# Fitting a minibinder to a Spiroplasma phosphoribosyltransferase domain

A tryptophan touched by all three of the binder's helices marks this site on a phosphoribosyltransferase domain-containing protein from Spiroplasma.

Target: MNLTKETNFRMIEQDLLEIPCYFYGYFKSPGLATYPELLWVNDDYNLIKTKDLDDENCLRIANNLFLLGQKFDLFQQFDYFIMMPLKSTSISSLEKIILKLIGIIESNLAIKIKLINDLFLVENYRKFWENRLNLNERKNEISNKIILKPNYQHFFDSKNIIIIDDVVSTGTSIAKIAATLKDSNTNLNVTSIAYGSVYQWEKIYT

Starting 74-residue minibinder: MKKIYTAEEANEKIDELWDSFAEPFDNGPFADDGLSDDDIFEGSLENQIFFVVREYPESEDLKKAYEKFKKLYL

Predicted structure:
């Protein structure tokens, strides 16, 4: 499998932000066909989303993310990994994967990596799609419910961070986190990595 | 023979897709993942609607329903 910018990169463009996003493979939306020439990560995503992620699969997925980052030189000059925020206090499968990835990077590149996974005070909000919230309703629902902890103001000034997610679709989640961090930190450089990206069928058939 | 959707049938189709898709992302080990689950659902639902519109290109009301969906939710 060959990792290239044509098939493993997209730009997240939202609210005047441009955030590079590198991804290992494509996520097939339910009910749609796959193309055999593309790498599809749906089985691995299902493993990530279930409680069945064992150490062997965790390491395999982490190694695939390492290959992605090495191909595009992502791990040489960054300060922090940022994990997408969770409401739960238990260690998620995504966090286990990131910890394995950190171990691989530190062993191969002789550097020390910090993971920041506690950026936000997060209050409960309604899930957008279960409640069929339109754009304005979604903005209102999370207004003041995802708040950057005060100790992270200016913490990332002039830093390079990598935001890691399991699957990216529109990129709205990554863009929101990046905007929040950039509002509180000057000269912040943001890159993102995802294990999968939803395949953007509309762009192909326009 | 290709179906031509009425406005009511187009809206019902989008509702059907919406209901059939939402649950899988809520029941996994990341059920409390917050914003990421909403992003994945949003993009996946749009893809399903896009392909239905493409399959029935003579259904003007289906295309109109898709454009309304994009304006309201995307």
């Amino acid at each position: 499998m060959n990792l290239t910018k044509e098939t493993n990169f997209r730009m997240i463009e939202q609210d005047l932000l441009e955030i590079p996003c590198y991804f290992y493979g494509y996520f097939k939306s339910p009910g749609l066909a796959t193309y055999p020439e593309l790498l599809w990560v749906n089985d691995d995503y299902n493993l990530i989303k279930t409680k069945d992620l064992d150490d062997e699969n965790c390491l395999r997925i982490a190694n695939n993310l390492f290959l992605l980052g090495q191909k595009f030189d992502l791990f040489q000059q960054f300060d922090y990994f940022i994990m997408m925020p969770l409401k739960s206090t238990s260690i998620s499968s995504l966090e286990k994967i990131i910890l394995k990835l950190i171990g691989i990077i530190e062993s191969n590149l002789a550097i020390k990596i910090k993971l920041i996974n506690d950026l936000f005070l997060v209050e409960n909000y309604r899930k957008f799609w279960e409640n069929r919230l339109n754009l304005n309703e979604r903005k209102n629902e999370i207004s003041n419910k995802i708040i950057l902890k005060p100790n992270y103001q200016h913490f990332f000034d002039s830093k390079n961070i990598i935001i890691i997610d399991d699957v990216v679709s529109t990129g709205t989640s990554i863009a929101k986190i990046a905007a929040t961090l950039k509002d509180s930190n000057t000269n912040l450089n943001v890159t993102s990595i995802a294990y999968g990206s939803v395949y953007q069928w509309e762009k192909i058939y326009t | 023979m290709k179906k031509i959707y009425t406005a009511e049938e187009a809206n019902e189709k989008i509702d059907e897709l919406w209901d059939s898709f939402a649950e899988p992302f809520d029941n996994g080990p990341f059920a409390d993942d917050g914003l990421s689950d909403d992003d994945i659902f949003e993009g996946s639902l749009e893809n399903q609607i896009f392909f239905v519109v493409r399959e029935y290109p003579e259904s003007e009301d289906l295309k109109k329903a898709y454009e309304k969906f994009k304006k309201l939710y995307l």

That tryptophan is target W129; residues not marked as the target's belong to the binder. Every structure and outcome here comes from computation, with no assay behind it. Each variant is built on and compared with the baseline, the best design so far.

## The central helix and the preceding loop

Problem: What does I40->N do in helix 2?

Solution: It is predicted to weaken binding. I40 rests against target Y45 and V167, but the variant cannot be placed reliably, so the cause is uncertain.

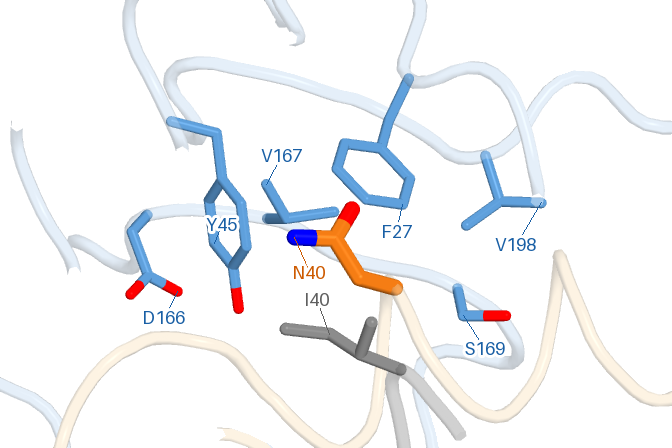
I40->N overlaid on the baseline pose near target Y45 and V167, with the old side chain gray, the new orange and target residues blue. These views use one predicted model apiece and draw its polar contacts as dashes; a bond that most other predictions lack is treated as absent in the text.

Problem: How about F30->N/L45->N, in the loop and helix 2?

Solution: Predicted binding is worse. F30 touches target K49 and L45 touches target W129. Losing hydrophobic packing may matter, though no dependable pose confirms it.

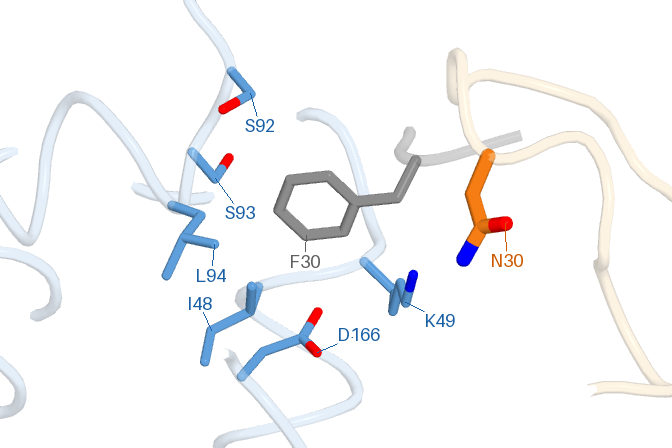
F30->N overlaid on the baseline pose near target I48 and K49.

Problem: What follows from E42->Y in helix 2?

Solution: Binding is predicted to strengthen greatly, and this becomes the baseline. Glutamate's salt bridge to target R138 gives way to a ring that lies against target F128, W129 and R138, with hydrogen bonds to the target backbone at F128, W129 and L133. Tyrosine probably suits this pocket by combining a broad face with a polar tip.

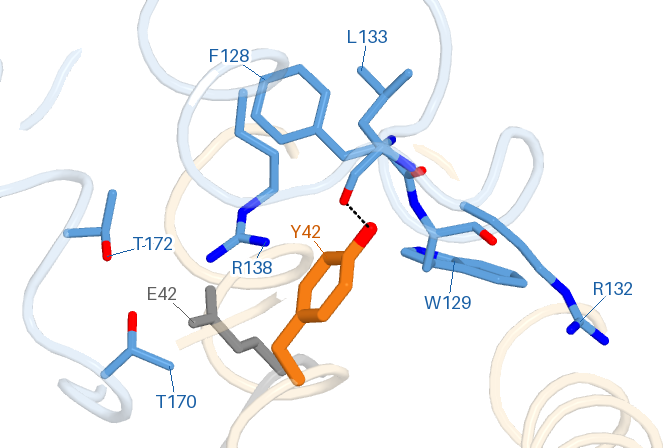
E42->Y among target F128, W129, L133 and R138.

## Helices 1 and 2 around the tryptophan

Problem: How does W18->E/A22->Y fare in helix 1?

Solution: The model makes it far less likely to bind and offers no trustworthy pose. W18 lies against target R132 and bonds to the backbone of target W129, a residue A22 also touches. Lost packing or crowding could be responsible.

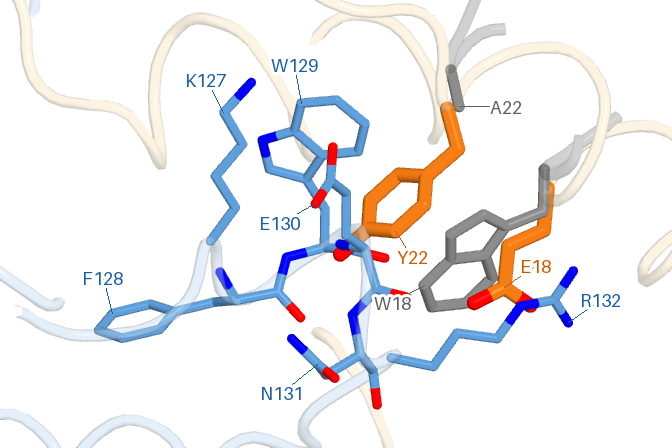
W18->E/A22->Y overlaid on the baseline pose near target W129 and R132.

Problem: And D37->E/Y42->L, both in helix 2?

Solution: The pair is predicted to impair binding severely. Position 37 trades a hydrogen bond to target Y45 and a salt bridge to target K49 for a hydrogen bond to target W129. L42 loses tyrosine's backbone bonds and only grazes target R138 and T170. Both may contribute.

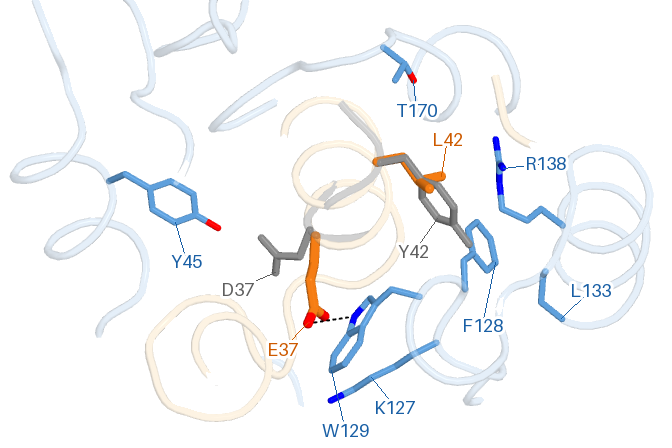
D37->E/Y42->L with target Y45, W129 and R138.

Problem: Where does W18->D/D26->Y, in helix 1, leave us?

Solution: It is predicted to bind far worse, with no reliable placement. It removes both the W18 ring and the charge pairing D26 with target K127. Both variants lacking W18 suffer, but neither isolates it.

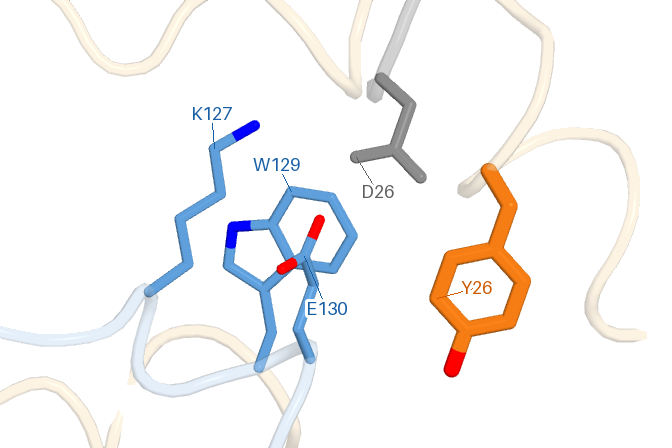
D26->Y overlaid on the baseline pose near target K127, W129 and E130.

Problem: What about F21->M/I40->L, across helices 1 and 2?

Solution: Predicted binding is about the same, so the baseline stays. M21 still meets target P30, while L40 keeps target F27 and exchanges target Y45, V167 and V198 for S169. These hydrophobic replacements seem tolerated together.

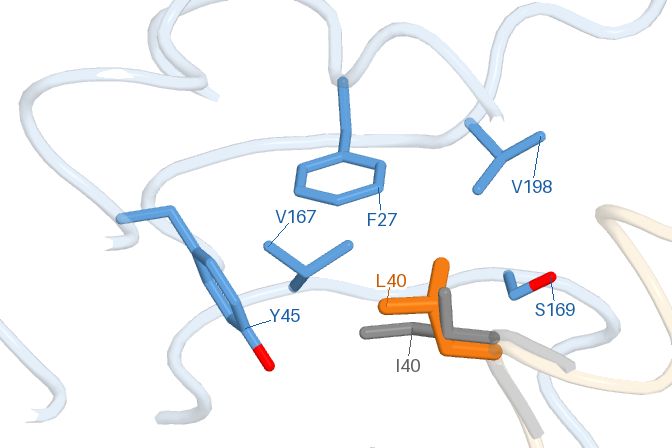
I40->L beside target F27, Y45 and S169.

Problem: In the same helices, what does F21->L/D38->S do?

Solution: It is predicted to improve binding, and both substitutions carry forward. L21 retains target P30. S38 stays against target F128 and W129 but gives up aspartate's backbone bond, while D33 gains a salt bridge to target K87. These contacts do not settle which substitution helps.

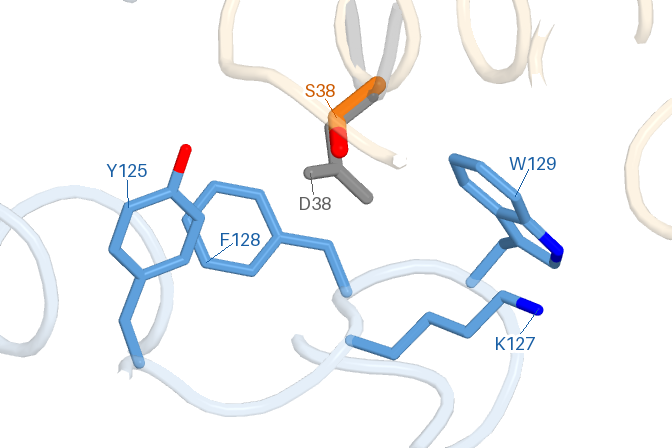
D38->S beside target F128 and W129.

Problem: What happens with Y42->L alone?

Solution: The variant is predicted to bind worse. Leucine reaches target R138 but loses target F128 and the backbone hydrogen bonds, suggesting that hydrophobicity alone is insufficient here.

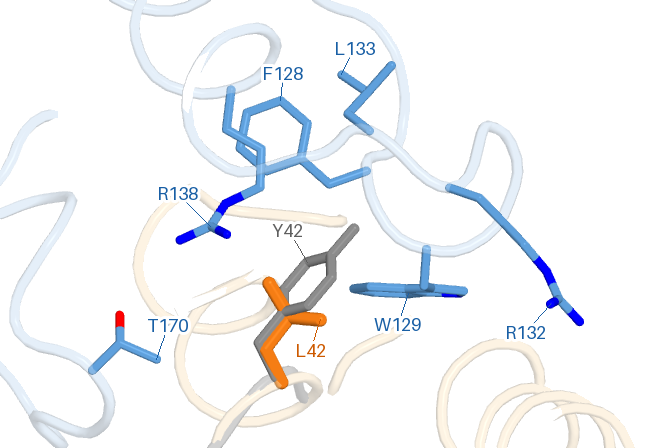
Y42->L among target F128, L133 and R138.

Problem: And Y42->K?

Solution: Predicted binding weakens sharply, leaving the pose unresolved. Lysine lacks the ring that meets target F128, and target R138 may repel its charge.

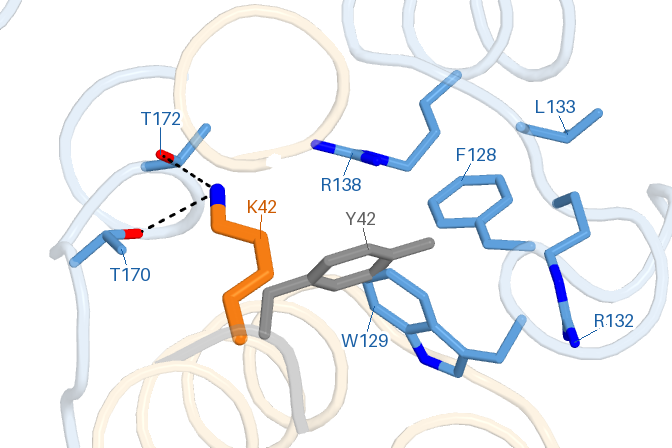
Y42->K near target F128, R132 and R138.

## The rim and the start of helix 2

Problem: What comes of D26->K/L72->E, in helices 1 and 3?

Solution: Modelled binding hardly changes, and neither is kept. K26 loses the salt bridge to target K127 but touches target W129. E72 no longer packs against target N134, yet keeps the bond to target L135, which uses only backbone atoms.

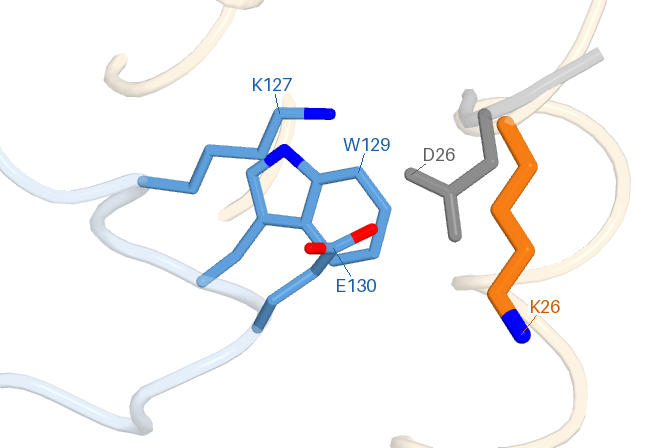
D26->K near target K127, W129 and E130.

Problem: How does helix 2 take S36->W/E46->N?

Solution: The pair is predicted to impair binding. W36 exchanges serine's hydrogen bond to target D166 for contacts including target M84, P85 and S173, while L35 loses that last contact, perhaps through crowding. N46 removes a negative charge near target E202. Added contacts need not mean a better fit.

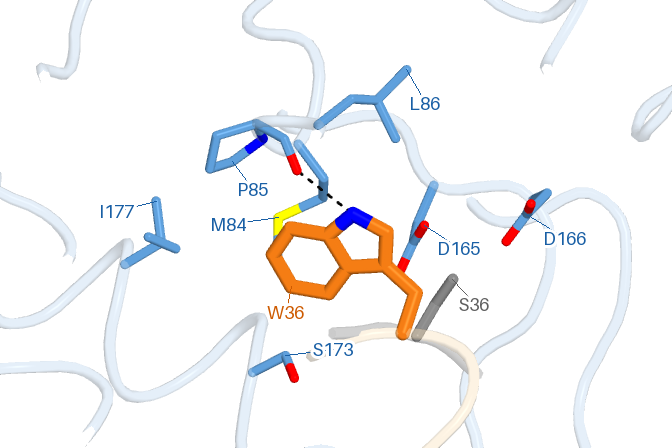
S36->W among target M84, P85, D166 and S173.

Problem: What does I40->N do on this baseline?

Solution: Predicted binding holds roughly level, and I40 stays. N40 keeps target F27, V167 and V198, losing Y45. The same substitution hurt the starting design, so the intervening changes may make this position more forgiving.

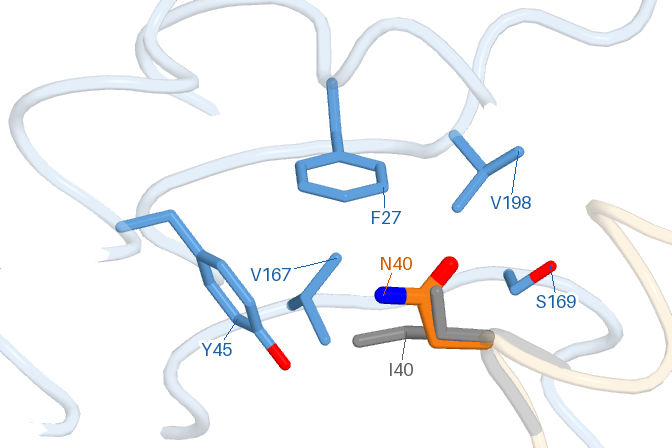
I40->N among target F27, V167 and V198.

Problem: What about S38->L, nearby in helix 2?

Solution: By the model, it is less likely to bind. Leucine adds target Y125 to serine's contacts, but L35 loses target F128 and D33 loses target K127 and W129. The bulkier side chain may displace its neighbours.

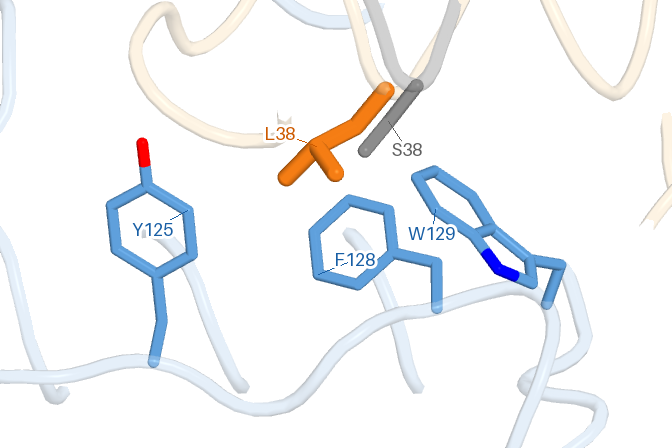
S38->L beside target Y125, F128 and W129.

Problem: What does D15->K do in helix 1?

Solution: It is predicted to weaken binding. A salt bridge with target R132 becomes a meeting of positive charges, so repulsion probably replaces attraction.

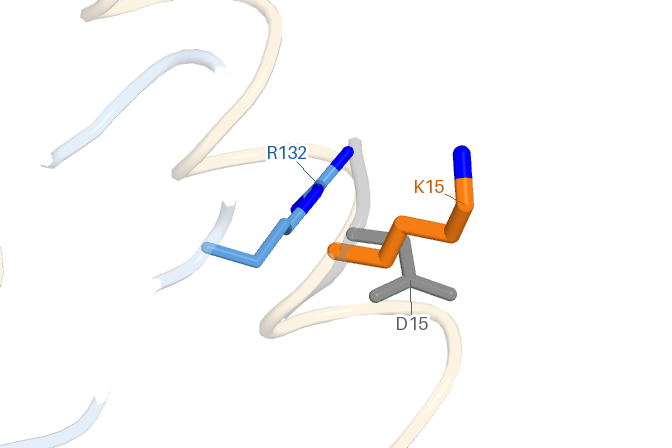
D15->K beside target R132.

## The connecting loop and helix 2

Problem: How does D33->G/E46->N, in the loop and helix 2, compare?

Solution: It is predicted to bind better and becomes the baseline. G33 surrenders the salt bridge to target K87, but the backbones of P29, A31 and D32 gain hydrogen bonds to target K49, K127 and K87, respectively. Glycine may let the loop settle, and N46 may ease repulsion from target E202; neither is tested alone.

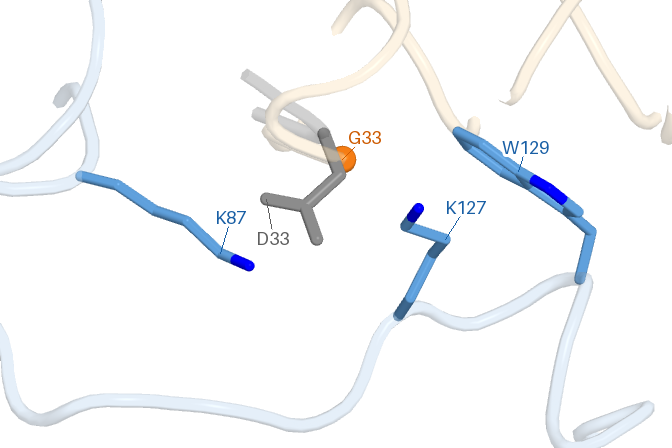
D33->G near target K87, K127 and W129.

Problem: And F30->W/F41->I, in the same two segments?

Solution: Binding is predicted to weaken. W30 keeps target Y45 but loses target F27, and P29 loses its backbone bond to target K49. I41 still touches target W129, though without an aromatic ring. Either substitution could be the cause.

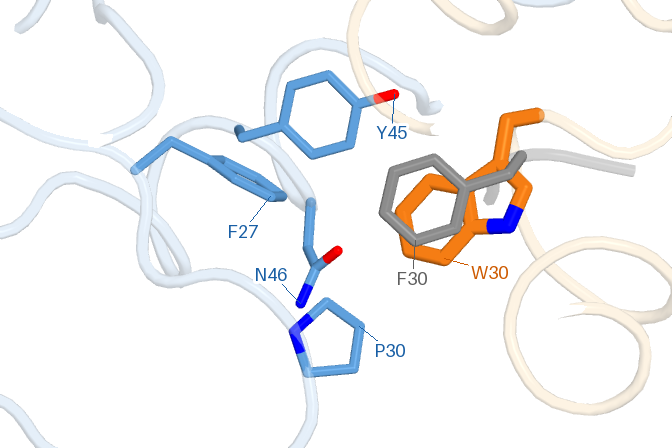
F30->W near target F27 and Y45.

## What the target wants

The best design carries F21->L/D33->G/D38->S/E42->Y/E46->N and is predicted to bind far better than the start, with a confidently modelled interface.

Final sequence: MKKIYTAEEANEKIDELWDSLAEPFDNGPFADGGLSDSDIFYGSLNNQIFFVVREYPESEDLKKAYEKFKKLYL

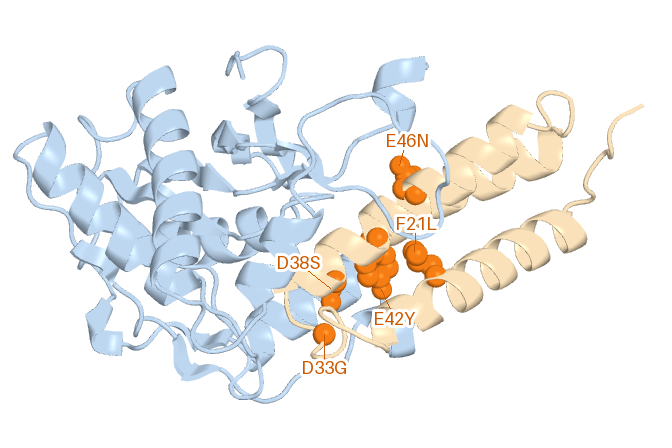
The final complex, with the target pale blue, the binder pale orange and side chains that differ from the start as orange spheres.

The predictions most clearly favor tyrosine at binder position 42, packing beside target W129 and bonding to the nearby backbone, and an acid at 15 facing target R132. They prefer small serine to leucine at 38. Paired substitutions give more tentative support to aromatic W18, F30 and F41, aliphatic L21 and L45, flexible G33, small S36, acidic D37 and neutral N46.

Other modelled contacts go untested: L35 fills a hydrophobic pocket, D39 bonds to the target backbone from S169 to T172, and F50 and F51 cover target W201 and Y205. The predictions favor avoiding lysine at 15 or 42, leucine at 42, and added bulk at 38 and probably 36.